Designing a minibinder for a Giardia ubiquitin-conjugating enzyme

The site on the ubiquitin-conjugating enzyme E2 of Giardia intestinalis posed a problem of mixed chemistry. A helix displayed leucines among charged and polar side chains, beside a short strand and a loop, so a binder had to cover greasy surface while accommodating the polar groups around it. All structures here were modelled, and every binding effect is a prediction, not a measurement.

Target sequence: MEPTAEFLSEGARTERLLRELHLLSREAGVILTLPSSGYINTFYVTMKVSKGAYLGRQLTFMVDVPHKWPQIPPRFLCGYRRMFHPNVSSDGRVCLNLLRDDYEPSYTLVSLLMAILCVVEEPGLEHPLNLDAAKAVERGEWEKIVSAHLQHEQGINTFPLPDEQPVAQA

Starting minibinder, 76 residues: MEENRQAVLYAALQLLAQAETQEEVDKIIKIYLAVIDESSFSLEEGLEIASKLPDSPQSRQLIAAIREFDEARRAQ

Computed backbone of the complex, before any changes:
Amino acid sequence: MEPTAEFLSEGARTERLLRELHLLSREAGVILTLPSSGYINTFYVTMKVSKGAYLGRQLTFMVDVPHKWPQIPPRFLCGYRRMFHPNVSSDGRVCLNLLRDDYEPSYTLVSLLMAILCVVEEPGLEHPLNLDAAKAVERGEWEKIVSAHLQHEQGINTFPLPDEQPVAQA
Amino acid sequence: MEENRQAVLYAALQLLAQAETQEEVDKIIKIYLAVIDESSFSLEEGLEIASKLPDSPQSRQLIAAIREFDEARRAQ
Repeated sequence: MEPTAEFLSEGARTERLLRELHLLSREAGVILTLPSSGYINTFYVTMKVSKGAYLGRQLTFMVDVPHKWPQIPPRFLCGYRRMFHPNVSSDGRVCLNLLRDDYEPSYTLVSLLMAILCVVEEPGLEHPLNLDAAKAVERGEWEKIVSAHLQHEQGINTFPLPDEQPVAQA
Repeated sequence: MEENRQAVLYAALQLLAQAETQEEVDKIIKIYLAVIDESSFSLEEGLEIASKLPDSPQSRQLIAAIREFDEARRAQ
């Protein structure tokens, strides 16, 4: 009702975006990367994973801030498209209610990114996007499977790719 | 880090170049100065980054604001 009638002016949106980038810049363990293109509404955030199967790895998320943000939530895509994780889709999206049903315009980019990191670290098993990964977590096999997979990777700290389909597996 | 703060300063420049109202300009400059104040950036570094904007009323206001901020800091 009232917040939608209060769609931010271009200037107010600009100020909030810049202020939230400033907040991100102060967050410990976050690396903020802006593209050189001059399009400010898409940027990259690299975070270090502190728990779970990806412990010790850095992951980069592309952050897309739509024109109608903050009334519409930002979008986040994990650059590593071969994640074996219950809540990460093959196109790099993280399933998180704070980005859909529970989203509120007052949520900051920092708070949303921290929530994404928490899900990566501690998978949710109630409504998994990846049933095989969810079963692996339930069986205590998740970390071993991911570790074995990562031995064949040259690095997973990558930016999102236009192709959202992963390499097919038999 | 300082890389992150530098990224924010460059974001401010991009937004300042696109600003259409004086209200936008003032708000962007305020944030630019706040980032400078929190960092180890010198006056020279702040001016160097700002100089990447083409000459415009907005860029002149930013440069003037940076110099005034530094003078106020030095007077303390």

The binder approached with two helices. On helix 1, Asn4 hydrogen-bonded to the target backbone, while Val8, Ala12 and Leu15 covered the region around target Leu18 and Leu21. Helix 2 ran along the target helix, from binder Glu24 near target Gly11 to binder Glu38 near target Arg26. Each step made changes to the current lead, the best binder up to that point.

Step 1 combined K27I and A34S, and the design ranked far lower. On binder helix 2, Lys27 had rested against target Glu15. Isoleucine kept that contact and reached target Gly11, but offered the carboxylate no polar partner, a possible cause of the loss. Binder residue 34 only grazed target His22 in either form. Like charges also drew together, binder Glu24 with target Glu10 and binder Lys30 with target Arg19. The starting design remained the lead.

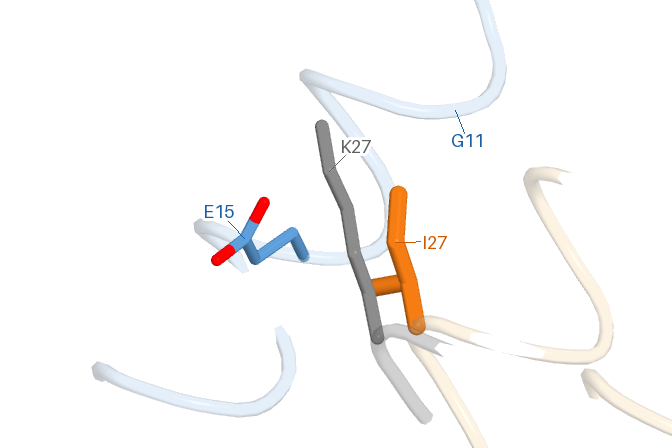
K27I is shown with the old side chain in gray, the new one in orange, and target Gly11 and Glu15 in blue. Throughout, dashed lines are the polar contacts of just the one model drawn; a bond that most other predictions lack is treated as absent in the text.

Step 2, L15T with E38D, was predicted to bind more tightly and became the current lead. On helix 1, the smaller Thr15 touched target Thr14, Leu18 and Ile40, just as leucine had. On helix 2, Asp38 preserved glutamate's hydrogen bond to target His22 and salt bridge to target Arg26, and now also lay against that arginine. The shorter acid may have fitted more snugly, though either change could have supplied the gain.

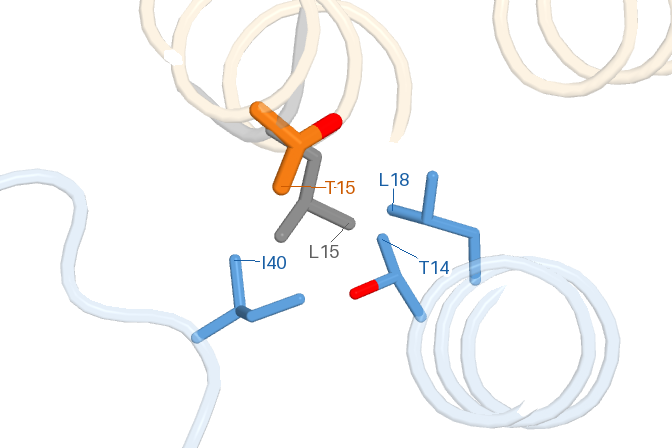
L15T is shown with target Thr14, Leu18 and Ile40.

Step 3 introduced A12G, I31F and D38S, which the calculation strongly disfavored. Binder Ala12 had touched target Leu18, and binder Ile31 had sat among target Glu15, Leu18 and Arg19. The variant could not be placed reliably, so its contacts were unknown. Glycine may have loosened helix 1, phenylalanine may have been too bulky, and serine could not replace the salt bridge to target Arg26.

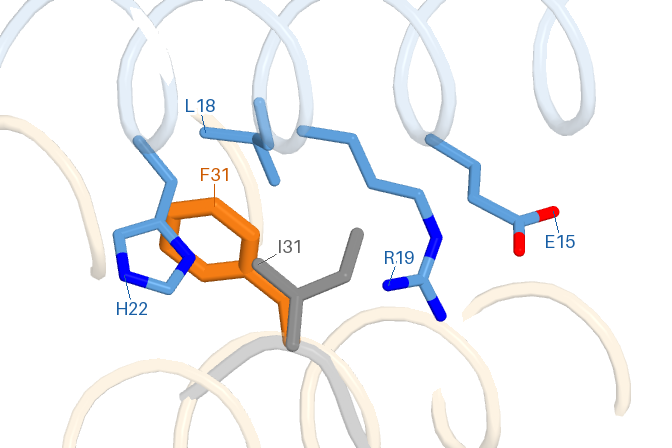
I31F is overlaid on the earlier design's pose, with target Glu15, Leu18, Arg19 and His22.

With M1L and N4I in step 4, the modelled interaction got much weaker. Binder Met1 had only brushed the target, but Asn4 had hydrogen-bonded to the backbone of target Ser25, Val30 and Leu32. No dependable binding arrangement emerged. An amide can both donate and accept hydrogen bonds, whereas isoleucine's side chain does neither, making N4I the likelier cause.

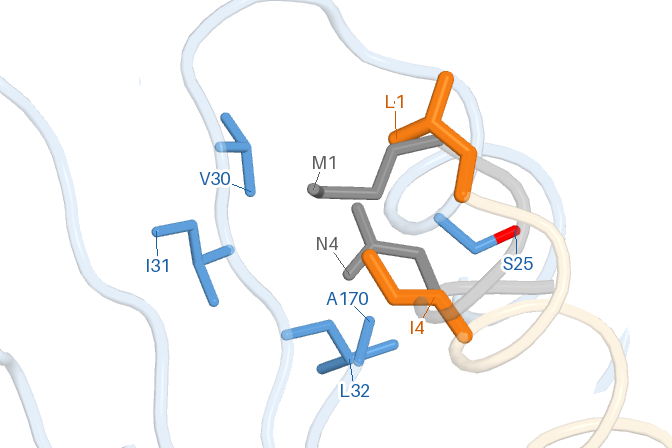
N4I and M1L are shown with target residues including Ser25, Val30, Ile31 and Leu32.

Step 5 made N4T, K27A and A65L, and ranked far lower. The binder's placement was again uncertain. Threonine is polar, but may have been too short to bridge the backbone groups that Asn4 reached. Alanine removed the salt bridge that Lys27 made with target Glu15 in the current lead. Binder Ala65, on helix 4, had made no lasting target contact.

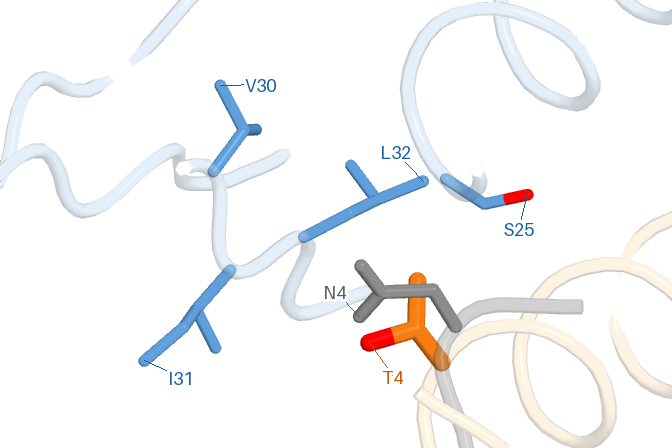
N4T is shown with target Ser25, Val30, Ile31 and Leu32.

Step 6, comprising A7D, Q14E and K30R, was predicted to bind far more weakly. On helix 1, Ala7 had met target Leu34 and Gln14 had met target Gly38, while Lys30 on helix 2 had no steady partner. The new contacts could not be established, but placing carboxylates against a leucine and an uncharged stretch of loop would plausibly strip them of water without compensation.

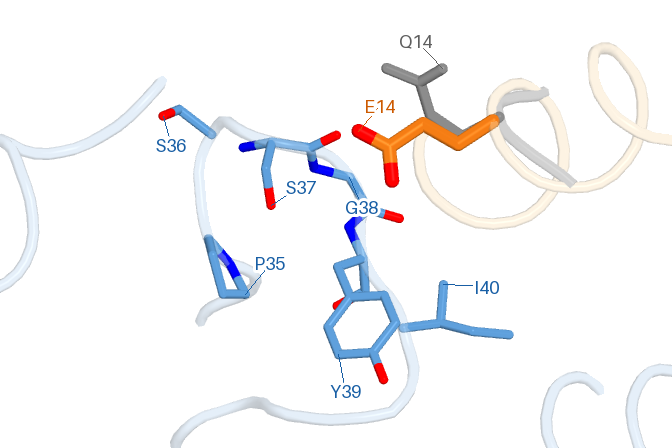
Q14E is overlaid on the earlier design's pose, with target residues Pro35 through Ile40.

In step 7, M1S and E24Q ranked lower. Binder Ser1 gained a backbone-to-backbone hydrogen bond with target Ser25, which methionine had scarcely reached, and binder Gln24 lay against target Gly11 as glutamate had. These contacts did not explain the decline, and an extra hydrogen bond was evidently no guarantee of improvement.

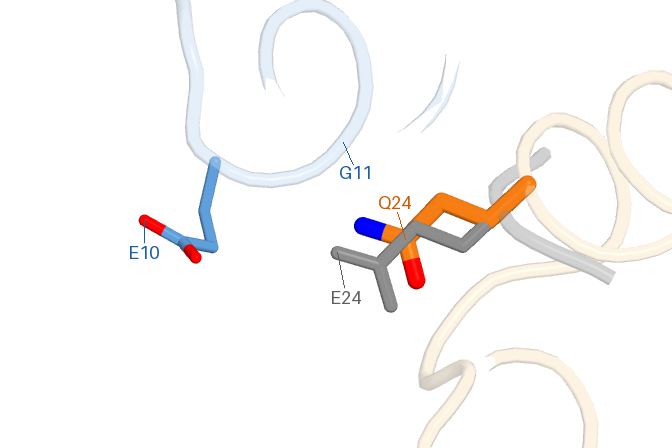
E24Q is shown with target Glu10 and Gly11.

Step 8 brought N4H, R5E and I28P, and was heavily disfavored by the calculation. No trustworthy complex resulted. Binder Arg5 had sat beside the like-charged target Arg26, so an acid there might have helped. However, histidine probably could not reproduce Asn4's hydrogen-bond geometry, and proline likely distorted helix 2 where Ile28 had covered target Leu18.

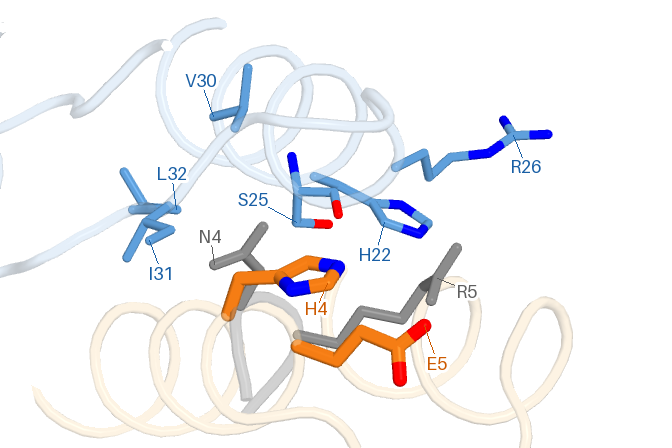
N4H and R5E are overlaid on the earlier design's pose, with target His22, Ser25, Arg26 and Val30 through Leu32.

Step 9 paired V8T with T15L, and the modelled interaction became much weaker. Binder Val8 had nestled against target Leu21 and His22, and binder Thr15 against target Thr14, Leu18 and Ile40. The variant had no well-defined position. Threonine resembles valine in shape, but may have buried a hydroxyl without a partner. The return of leucine at position 15 could also have contributed.

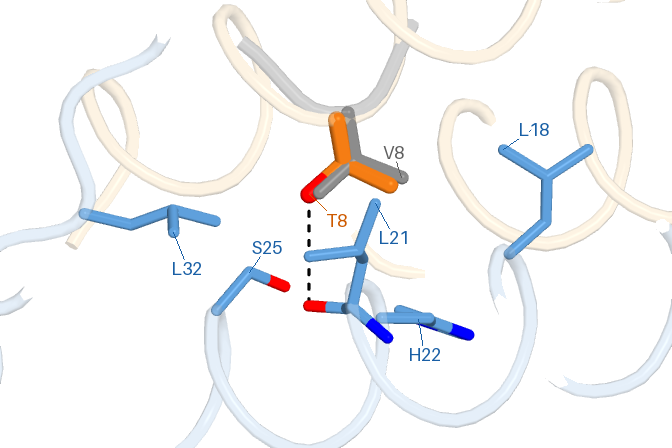
V8T is shown with target Leu18, Leu21, His22, Ser25 and Leu32.

Step 10, R5A with I31F, ranked far lower. Binder Ala5 gave up both the contact with target Arg26 and the repulsion from it. Binder Phe31 kept target Leu18 but exchanged Glu15 and Arg19 for His22. The binder shifted: its Ala7 moved from target Leu34 to Leu32, its Ala12 left Leu18, and its Lys27 no longer lay against Glu15. The larger ring may have pushed the helices out of register.

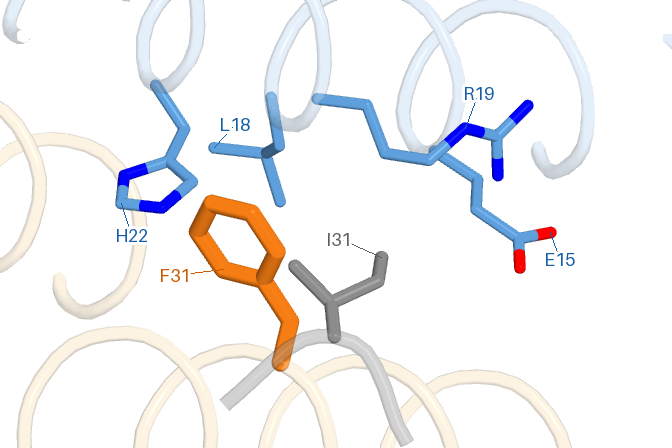
I31F is shown with target Glu15, Leu18, Arg19 and His22.

Step 11 introduced N4M, K30Y and I31Y, giving a design predicted to bind much more weakly. Its contacts could not be assigned. Methionine lacked Asn4's amide for bonding to the target backbone, and Tyr31 put another large ring where isoleucine had fitted against target Leu18 and Arg19. Either could have hurt, whereas binder Lys30 had no stable contact to lose.

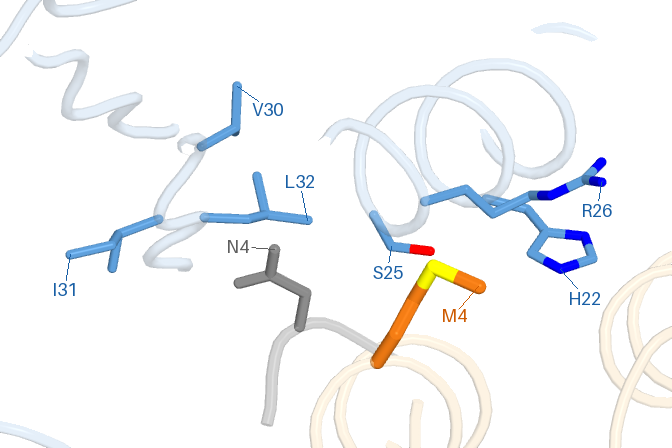
N4M is overlaid on the earlier design's pose, with target His22, Ser25, Arg26 and Val30 through Leu32.

In step 12, A11G, K27V and D38Y were strongly disfavored by the calculation, leaving the step 2 design as the current lead. No reliable arrangement was found. Replacing binder Lys27 and Asp38 removed the charges that paired with target Glu15 and Arg26, a likely cost. Binder Ala11 had only skimmed target Leu18, Leu34 and Ile40, but glycine may have destabilized its helix.

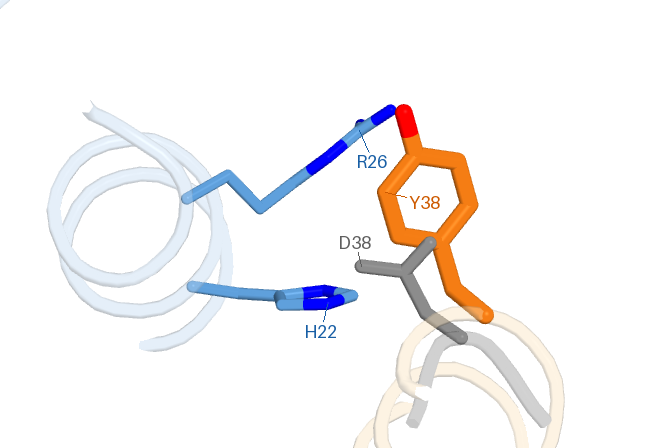
D38Y is overlaid on the earlier design's pose, with target His22 and Arg26.

Step 13 combined Q14H, E24T and K27N, and the modelled interaction got stronger, making this the current lead. Binder His14 kept glutamine's contact with target Gly38 and added a hydrogen bond to the backbone of target Ser37. Binder Asn27 stayed against target Glu15, trading the salt bridge for a hydrogen bond, while binder Thr24 drew back from target Gly11. The new hydrogen bonds may have helped, although the three contributions could not be separated.

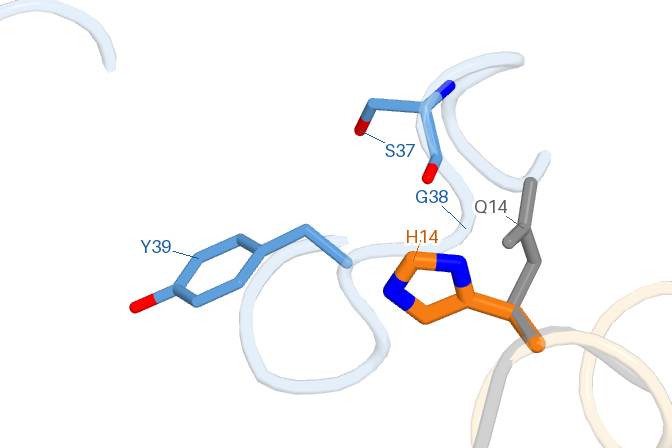
Q14H is shown with target Ser37, Gly38 and Tyr39.

Step 14, T15L with A34G, ranked far lower. In the current lead, Thr15 touched target Thr14 and Ile40, and leucine added target Leu18. Binder residue 34 remained at the fringe of target His22. The contacts alone did not account for the drop, though leucine may have crowded the site or glycine may have made helix 2 too flexible.

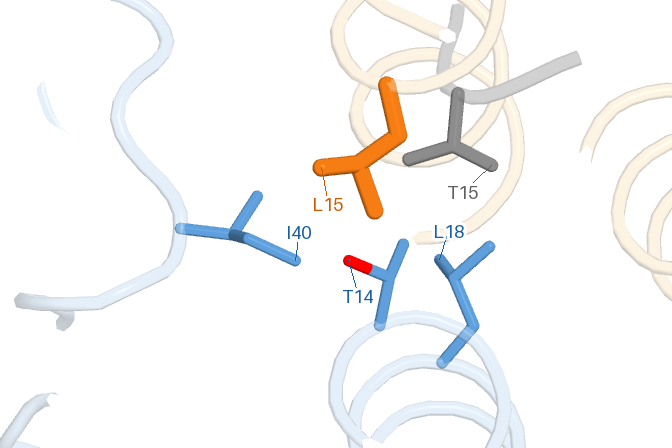
T15L is shown with target Thr14, Leu18 and Ile40.

Step 15 made T15V and T24H, and ranked about the same, so neither change was kept. Binder Val15 retained target Thr14 and swapped Ile40 for Leu18. Binder His24 met target Gly11 more fully than threonine had and hydrogen-bonded to target Glu15. Unless opposing effects cancelled, a compact branched shape mattered more than a hydroxyl at position 15.

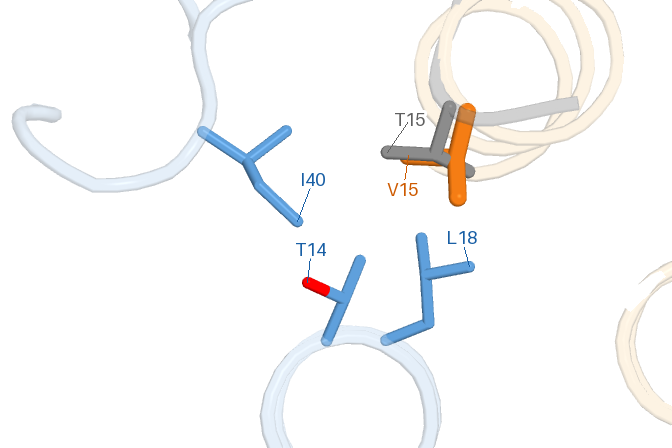
T15V is shown with target Thr14, Leu18 and Ile40.

Step 16, combining Q6E, T15L and A34G, was predicted to bind far more weakly. Binder residue 6, on helix 1, made no consistent target contact as either amide or acid. Binder Leu15 again added target Leu18, and Gly34, like alanine, hardly reached target His22. Q6E thus failed to rescue the pair from step 14.

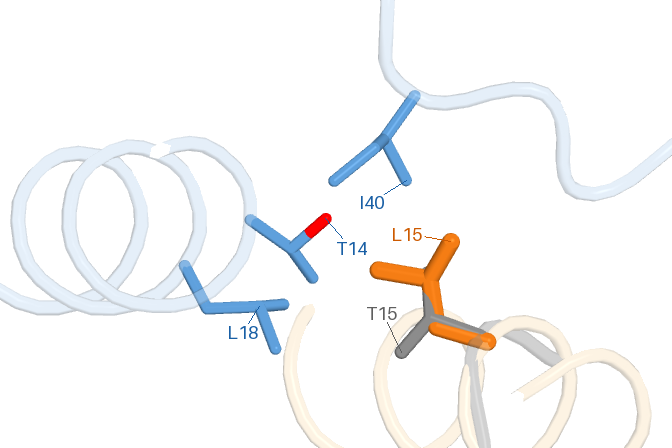
T15L is shown with target Thr14, Leu18 and Ile40, the old binder overlaid on the new pose.

The best design overall came from step 13. It carried Q14H, L15T, E24T, K27N and E38D, ranked far higher than the start, and had a confidently predicted interface.

Final sequence: MEENRQAVLYAALHTLAQAETQETVDNIIKIYLAVIDDSSFSLEEGLEIASKLPDSPQSRQLIAAIREFDEARRAQ

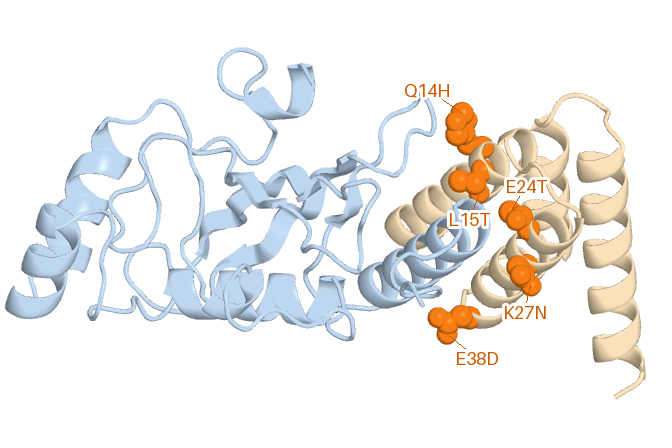
The final complex is shown with the target in pale blue, the binder in pale orange, and side chains differing from the start as orange spheres.

Because changes always came in groups, the preferences of individual positions remained inferences. On binder helix 1, the predictions favored asparagine at 4 for bonding to the target backbone, small nonpolar residues at 7, 8 and 12 against the target leucines, histidine at 14 for the loop backbone, and a compact threonine or valine at 15. On helix 2, they favored a polar partner for target Glu15 at 27, aliphatic side chains at 28, 31 and 35 over target Leu18 and His22, and an acid at 38, aspartate in the best design, for target His22 and Arg26. They disfavored designs that replaced Asn4, put an aromatic ring at 31, made 27 nonpolar, made 7 or 8 polar, or introduced glycine or proline into the binding helices.